The target is a bacterial HRDC domain-containing protein, with this sequence: MLSGTGSSGHAPKASSRASAPEAVLDAAALALFERLRAHRMQVASREGVPPYVVASDRSLRDLALLRPRNRDQLLLAHGIGPAKADKYGAGLLEVIAAAG

The starting design is a 79-residue minibinder: SERMERLVEEVFRRTVAVIRANEEIIYQDLPRAVAAKVVMEVAERNGLSAEESRELLQRAEVLVDEEFEKIAARRAARR

Modelled complex:
Amino acid sequence: MLSGTGSSGHAPKASSRASAPEAVLDAAALALFERLRAHRMQVASREGVPPYVVASDRSLRDLALLRPRNRDQLLLAHGIGPAKADKYGAGLLEVIAAAG
Amino acid sequence: SERMERLVEEVFRRTVAVIRANEEIIYQDLPRAVAAKVVMEVAERNGLSAEESRELLQRAEVLVDEEFEKIAARRAARR
């Protein structure tokens, strides 16, 4: 337990996360972004792949802002192409729908 | 087509308005995200297909990026 807080010390490029993009997300969008990140972790763990294979943080921020309701709208998010929408889209849309 | 050109202009104007209202906090990746949100709303109103929506976003993004570069340059010159 002593090193429990040390996980943030392994952040790859921590300095860039303090930039302005997060300042545009209101509280509801930021909460949705965090729920999408949690969902991504669960999917990545089940499939044995790194989280970015499921979706990048940029993609999830777009989803939190856009709040797509269907596959066609999902495809407007950066980094979400047809293959990714087909494989991961239903779960992402379910998380988004539960938030609203 | 003339409809697509009108929609590109609408998305551009609405996106730039948001950027200008939030100049202090909008950075590199956010103009595209705002444009995508505007496209989602415009596409629903106009019954656009997924392909039409992606084309609309692609075209509007070029104009928004050009305008954002002008806004950023003006800000830098102003201090």
């Amino acid at each position: 337990m002593l090193s429990g807080t040390g996980s943030s010390g392994h952040a790859p490029k921590a300095s860039s996360r303090a930039s302005a993009p997060e300042a545009v997300l209101d509280a509801a969008a930021l909460a949705l972004f965090e729920r999408l990140r949690a969902h991504r972790m669960q999917v990545a763990s089940r499939e044995g792949v790194p989280p970015y294979v499921v979706a990048s943080d940029r993609s999830l921020r777009d989803l939190a802002l856009l709040r797509p309701r269907n596959r066609d709208q999902l495809l407007l998010a950066h980094g979400i192409g047809p293959a990714k929408a087909d494989k991961y889209g239903a779960g992402l849309l379910e998380v988004i729908a539960a938030a609203g | 087509s003339e409809r697509m050109e009108r929609l590109v202009e609408e998305v551009f104007r609405r996106t730039v308005a948001v950027i200008r209202a939030n100049e202090e906090i909008i950075y590199q990746d956010l103009p595209r995200a705002v444009a995508a949100k505007v496209v989602m709303e415009v596409a629903e109103r106009n019954g656009l297909s997924a392909e039409e929506s992606r084309e609309l976003l692609q075209r509007a993004e070029v104009l928004v990026d050009e305008e954002f570069e002008k806004i950023a340059a003006r800000r830098a010159a102003r201090r």

The site is largely helical. On the target, Leu65, Leu66, Leu75 and Leu76 offer nonpolar surface, bordered by the charged or polar Arg58, Asp62, Arg69, Asp72, Gln73 and His78. A loop running from Arg17 to Val24 lies alongside. The binder meets this site with its second and third helices and the loop leading into the second. All structures here are models, so every effect on binding is a prediction and not a measurement.

## Step 1: Lys37Arg

Lys37, in the binder's second helix, makes a hydrogen bond to the backbone of target Leu65. Replacing it with arginine sends computed binding sharply down.

Arg37 keeps that hydrogen bond, while binder Met40 loses contact with target Leu76. The bulkier arginine may disturb nearby packing, but the contacts do not explain so large a drop. The starting design remains the best design so far.

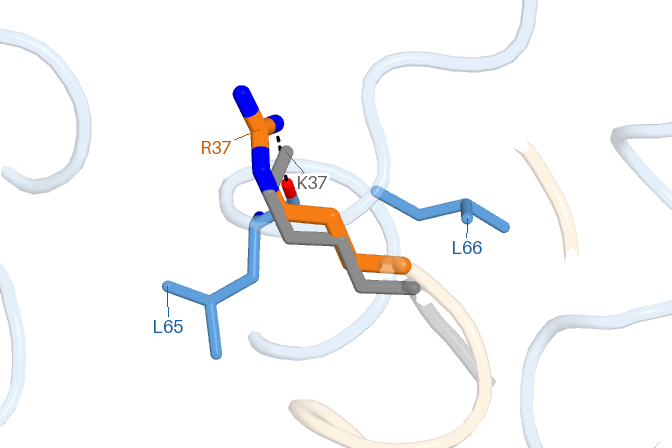
Lys37Arg is shown beside target Leu65 and Leu66, with the old side chain in gray, the new one in orange and the target's residues in blue. Dashes in these pictures mark polar contacts in a single prediction; some don't hold up in repeat predictions, and the text doesn't count them.

## Step 2: Met40Asp

Binder Met40, also in the second helix, lies against target Leu66, Gln73 and Leu76. With aspartate in its place, predicted affinity is much lower.

The model no longer settles on a reliable arrangement of the complex. Aspartate is short and charged, so it probably cannot cover the leucines and is costly to shield from water beside them. Met40 stays.

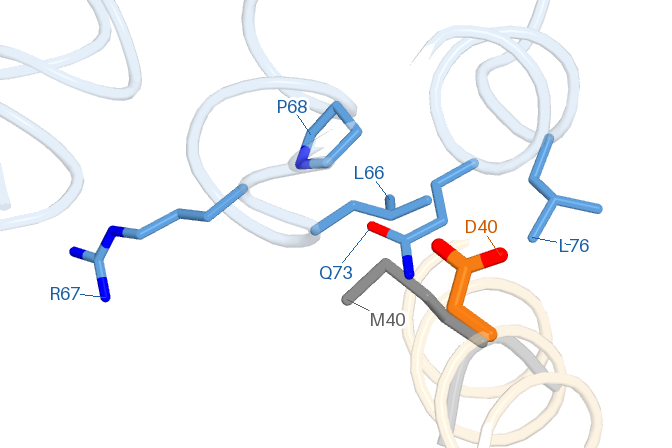
Met40Asp is laid onto the earlier design's pose, near target Leu66, Arg67, Pro68, Gln73 and Leu76.

## Step 3: Met40Leu

This replacement puts leucine where the binder's methionine spans target Leu66, Gln73 and Leu76. Computed binding goes down.

Leu40 still touches Leu66 and Gln73 but misses Leu76. The binder shifts, and its Ile25 loses target Val24. Being nonpolar is apparently not enough here: the branched leucine may lack the reach and flexibility of methionine, which is retained.

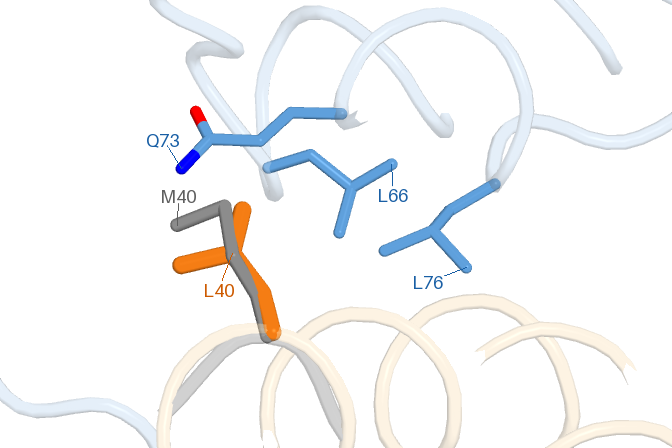
Met40Leu is shown with target Leu66, Gln73 and Leu76, the old binder laid onto the new pose.

## Step 4: Met40Ser

Serine is tried next for binder Met40, the side chain resting on target Leu66, Gln73 and Leu76. The result is a far lower predicted affinity.

No dependable pose emerges. Serine carries no charge, so the charge of aspartate is unlikely to be the whole story at this position. Taken together, the variants suggest a need for a long nonpolar side chain, and Met40 is kept.

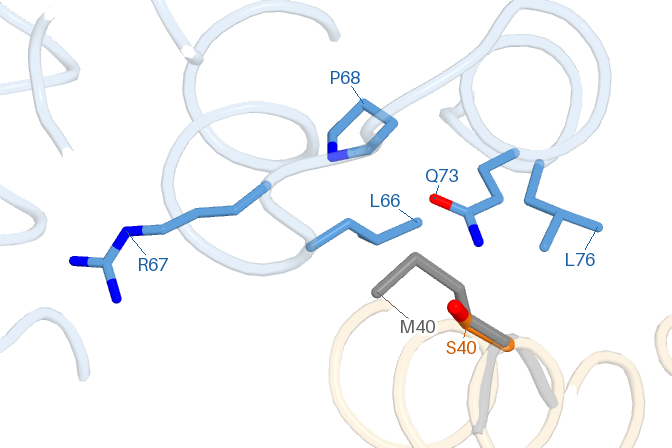
Met40Ser is laid onto the earlier design's pose, with target Leu66, Arg67, Pro68, Gln73 and Leu76.

## Step 5: Val39Met

Val39, in the binder's second helix, sits against target Leu76. When it becomes methionine, computed binding falls steeply.

The variant cannot be placed on the target with confidence. A likely reading is that this space suits a compact side chain and has no room for a longer one, although methionine fits well just one position along. Val39 stays.

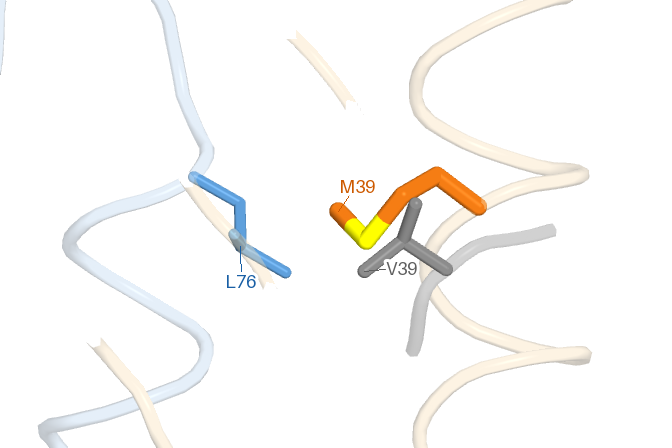
Val39Met is shown next to target Leu76.

## Step 6: Arg32His

Binder Arg32, early in the second helix, forms a salt bridge with target Asp62, hydrogen-bonds to the backbone of Leu76 and leans on His78. It also lies near the like charge of target Arg58. Histidine here leaves predicted affinity essentially unchanged.

In a shifted pose, His32 hydrogen-bonds to Asp62 and to the backbones of Leu76 and His78, and still leans on His78. Binder Ala36 gains contact with target Leu76. These contacts, with relief from the repulsion by Arg58, may offset the lost salt bridge. The best design so far keeps Arg32.

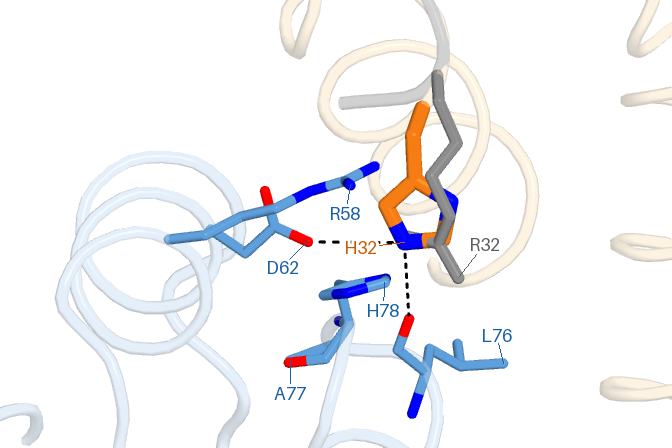
Arg32His is shown among target Arg58, Asp62, Leu76, Ala77 and His78.

## Step 7: Glu44Lys

Glu44, late in the binder's second helix, makes a salt bridge with target Arg69 and a hydrogen bond to Gln73. Lysine reverses its charge, and computed binding goes down a long way.

The position of the binder becomes uncertain. Presumably the attraction to Arg69 has turned into repulsion, and the replacement is dropped.

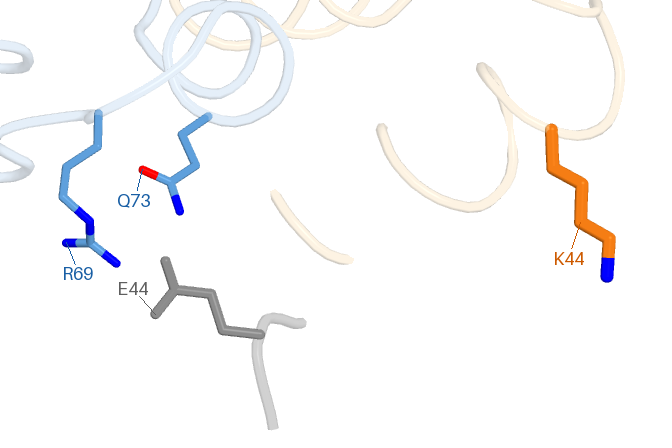
Glu44Lys is laid onto the earlier design's pose beside target Arg69 and Gln73.

## Step 8: Glu44Arg

Arginine now replaces the same binder glutamate, the partner of target Arg69 and Gln73. Predicted affinity is far lower.

Again there is no trustworthy pose. Arginine offers more ways to hydrogen-bond than lysine, yet fares similarly, which points to their shared positive charge as the problem. Glu44 remains.

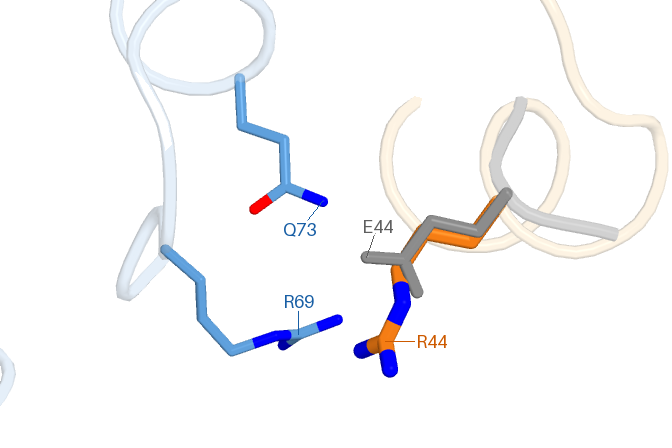
Arginine in place of Glu44 is laid onto the earlier design's pose, facing target Arg69 and Gln73.

## Step 9: Leu30Phe

Leu30, near the start of the binder's second helix, touches Val24 in the target's loop. Changing it to phenylalanine takes computed binding down.

Phe30 also touches Val24, but the binder moves. The larger ring finds no additional partner and may fit only at the cost of that movement. Leu30 is kept.

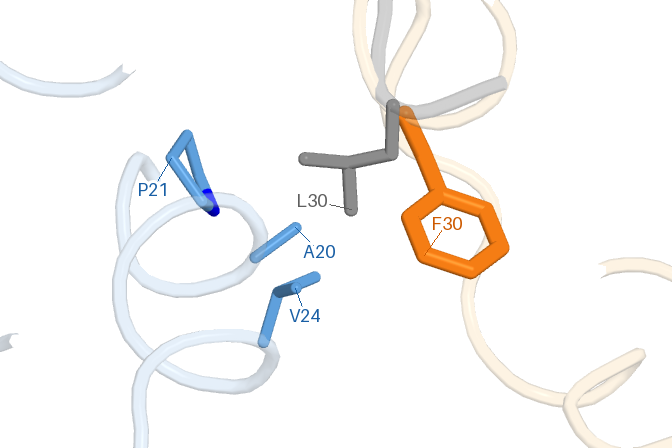
Leu30Phe is shown near target Ala20, Pro21 and Val24.

## Step 10: Ala33Lys

Ala33, in the binder's second helix, only grazes target Asp62, Leu65 and Leu66. With lysine there, predicted affinity is much lower.

The model finds no convincing placement for this variant. Lysine could in principle pair with Asp62, but its long chain and charged tip are probably hard to accommodate beside the leucines. The replacement is not kept.

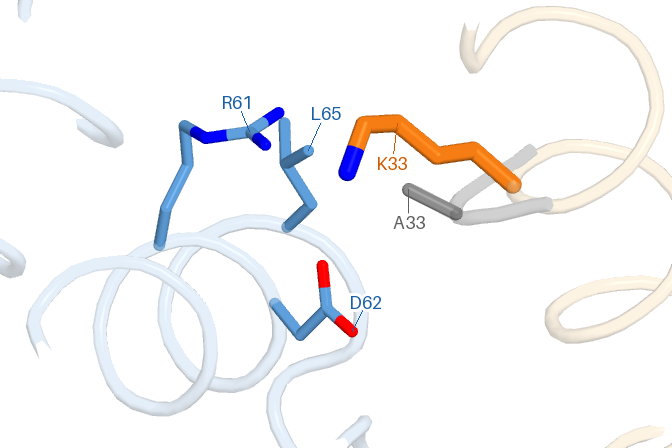
Ala33Lys is shown with target Arg61, Asp62 and Leu65.

## Step 11: Arg54Glu

Arg54, in the binder's third helix, makes only light contact with target Leu75, Leu76 and Pro82. Computed binding goes down when glutamate takes over.

The pose changes, and Glu54 brushes only Leu76. The shorter side chain may supply less nonpolar surface, though such faint contacts are weak evidence for a cause. Arg54 stays.

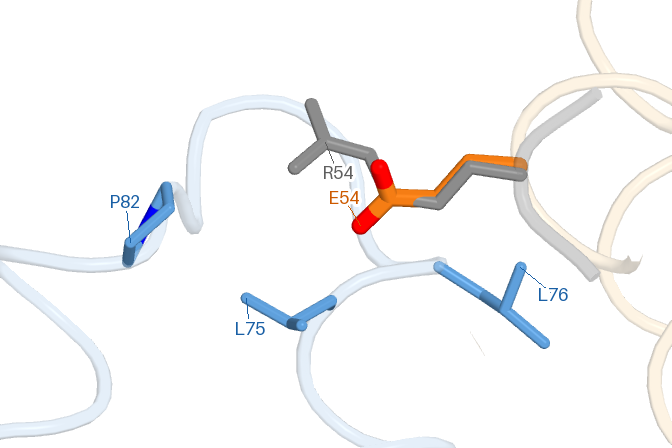
Arg54Glu is shown beside target Leu75, Leu76 and Pro82.

## Step 12: Leu57Phe

Binder Leu57, in the third helix, rests against target Leu76. Phenylalanine at this position gives a far lower predicted affinity.

The complex has no well-defined arrangement in the model. As with Val39Met, a larger side chain is placed next to Leu76, and crowding is the likely cause. Leu57 is retained.

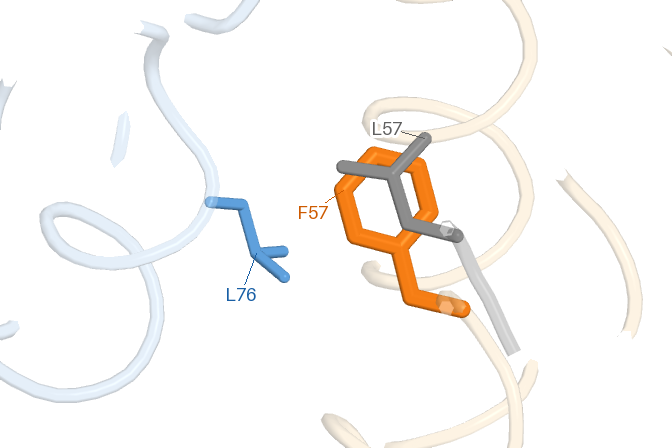
Leu57Phe is shown against target Leu76.

## Step 13: Leu30Met

Methionine is tried at binder position 30, where leucine touches target Val24. Computed binding drops sharply.

The binder shifts, and Met30 holds no consistent contact with the target. Since phenylalanine keeps the Val24 contact and is still predicted to bind less well, leucine's particular shape may matter as well as the contact itself. The starting design is still the best design so far.

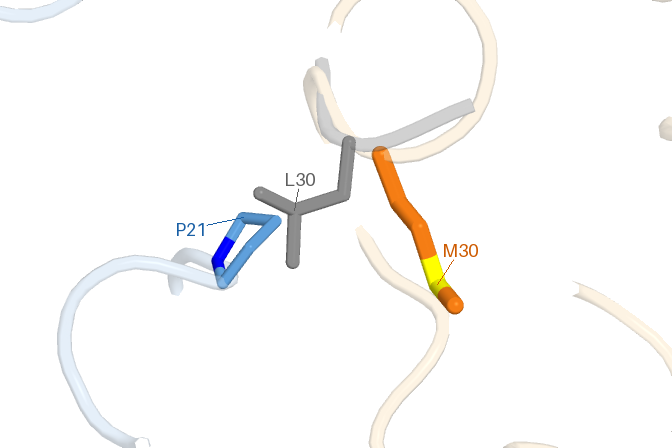
Leu30Met is shown with target Pro21, the old binder laid onto the new pose.

## Step 14: Ala33Ile

Isoleucine replaces binder Ala33, which just brushes target Asp62, Leu65 and Leu66. Predicted affinity is higher.

Ile33 fits snugly against those same residues, probably filling space that alanine leaves open without the charge or length of lysine. The pose adjusts: binder Arg54 settles against target Leu75, and binder Asp29 comes near the like charge of target Asp62. Target Leu76 loses both its backbone hydrogen bond from Arg32 and its contact with Met40, so the gain comes with trade-offs. Ala33Ile is carried forward in the new best design so far.

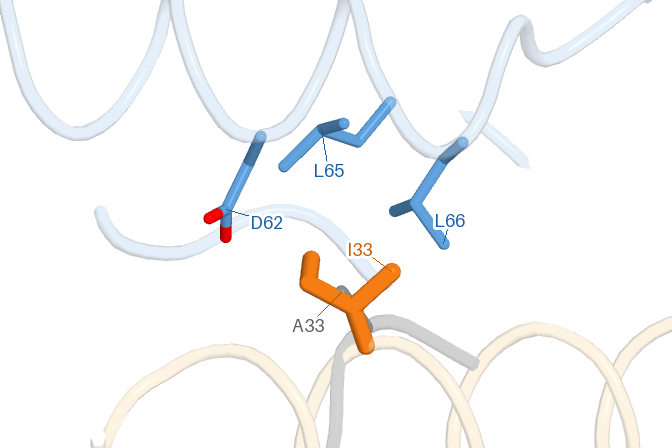
Ala33Ile is shown against target Asp62, Leu65 and Leu66.

## Step 15: Val34Ala

Val34, next to Ile33 in the binder's second helix, has no lasting contact with the target. Trimming it to alanine makes computed binding go up.

Ala34 has no lasting contact either, but the pose shifts. Binder Asp29 gains a backbone-to-backbone hydrogen bond with target Glu22, while also approaching its negative charge, and binder Lys37 loses a contact with target Leu66. The effect seems indirect. Alanine favors helices more than valine does, and its small size may let the neighboring residues settle differently. The best design so far now carries Ile33 and Ala34.

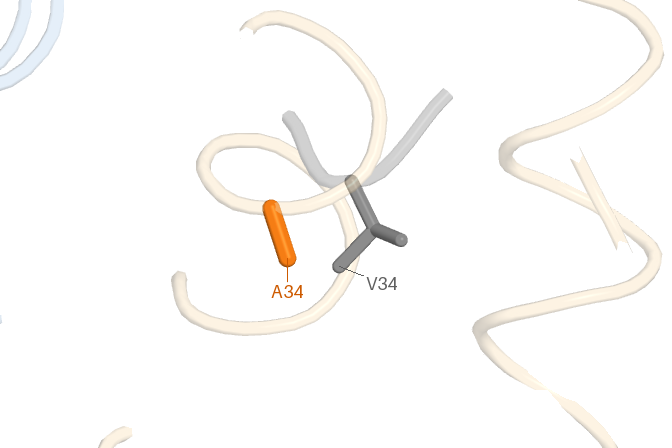
Val34Ala is shown with no target residue close enough to be drawn.

## Step 16: Arg32His

This replacement returns, now alongside Ile33 and Ala34. Here binder Arg32 pairs with target Asp62, touches His78 and sits near Arg58. This time predicted affinity is lower.

His32 makes only a hydrogen bond to Asp62, and binder Asp29 loses its backbone bond to target Glu22. The contacts with Leu76 and His78 seen in step 6 are absent, so little seems to make up for the salt bridge. The same replacement can thus have different effects as the surrounding design changes. Arg32 stays.

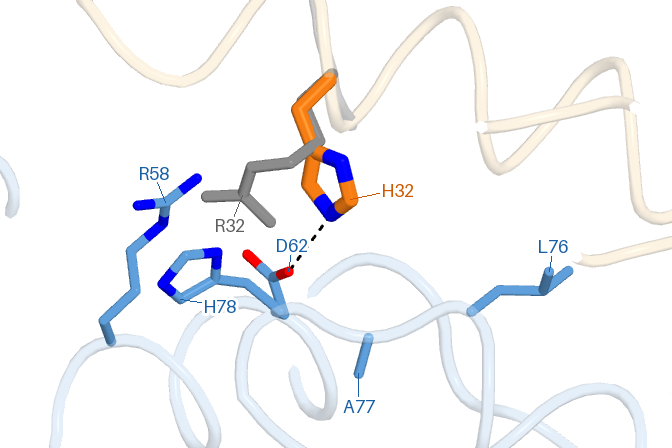
Arg32His is shown in the updated design with target Arg58, Asp62, Leu76, Ala77 and His78.

## Step 17: Gln28Ile

Gln28 lies in the binder's loop before the second helix. In the best design so far, its backbone hydrogen-bonds to target Arg17 and to the backbones of Pro21 and Glu22, while its side chain bonds to the backbone of Ala20. It also lies against Glu22. With isoleucine, computed binding goes down heavily.

Ile28 keeps no stable hold on the target, and the binder shifts. Its Asp29 loses the bond to target Glu22, and its Arg32 leaves target His78. Isoleucine's side chain cannot hydrogen-bond, and branching close to the backbone may also disfavor the shape that pairs the loops. Gln28 is kept.

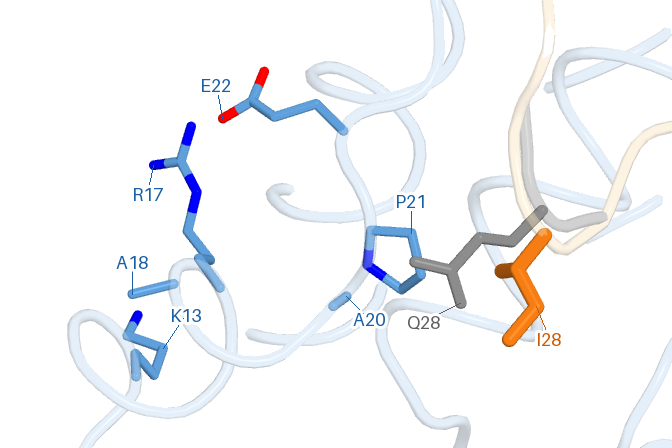
Gln28Ile is shown with target Lys13, Arg17, Ala18, Ala20, Pro21 and Glu22.

## Step 18: Tyr27Pro

Tyr27, in the same binder loop, lies along target Pro21, Glu22, Ala23 and Val24. Proline in its place lowers predicted affinity.

Pro27 makes no persistent contact with the target. In the altered pose, binder Asp29 gains a salt bridge with target Arg61 but loses its bond to Glu22, and binder Arg32 loses target His78. Removing the broad ring and constraining the backbone probably cost more than the new salt bridge returns. Tyr27 stays.

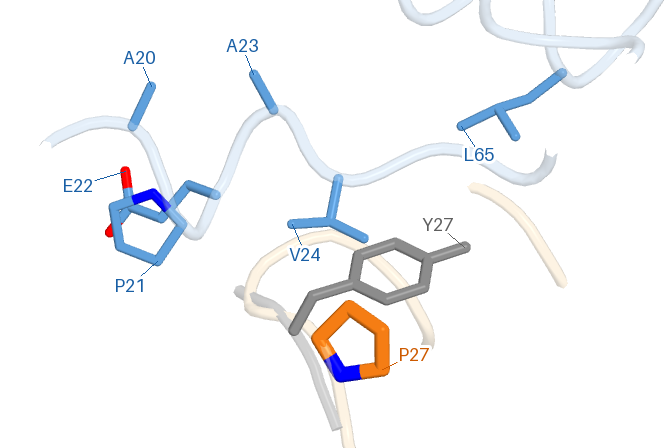
Tyr27Pro is shown with target Ala20, Pro21, Glu22, Ala23, Val24 and Leu65.

## What the target wants

The best design overall combines Ala33Ile and Val34Ala: SERMERLVEEVFRRTVAVIRANEEIIYQDLPRIAAAKVVMEVAERNGLSAEESRELLQRAEVLVDEEFEKIAARRAARR

Its predicted affinity is far higher than that of the starting design, and its interface is modeled with confidence.

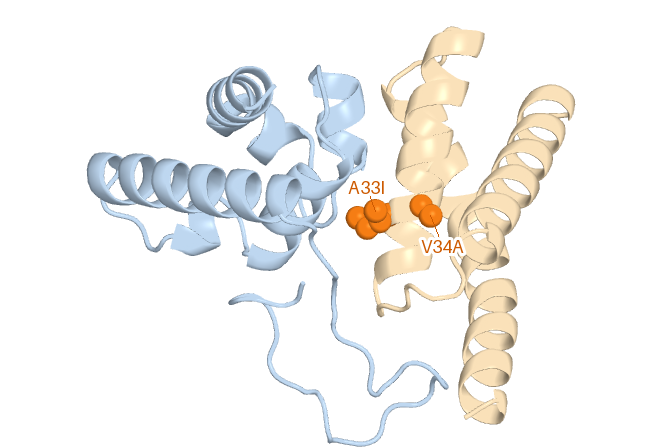
The whole final complex is shown with the target in pale blue, the binder in pale orange and the side chains that differ from the start as orange spheres.

The predictions favor nonpolar side chains of closely matched size over the target's leucines. On the binder, that means isoleucine at 33 against Leu65 and Leu66, a long, flexible methionine at 40 against Leu66 and Gln73, and valine at 39 and leucine at 57 against Leu76. They also favor leucine at 30 and the small alanine at 34, though neither holds a firm target contact in the final model.

Around this patch, the models prefer complementary charges: binder Glu44 for target Arg69, and binder Arg32 for target Asp62. Binder Arg54, lying against target Leu75, is preferred to glutamate. The target's loop is best met by the ring of Tyr27 and the hydrogen bonds of Gln28. The final model also pairs binder Asp29 with target Arg58, and gathers binder Pro31, Asp65, Phe68 and Glu69 around target Arg17, but no step tests those positions.

The predictions argue against extra bulk at binder positions 39 and 57, short polar side chains at 40, positive charge at 33 or 44, and loop replacements that give up the contacts of 27 and 28. Even replacements that look conservative, such as Lys37Arg and Leu30Met, can carry a large predicted cost.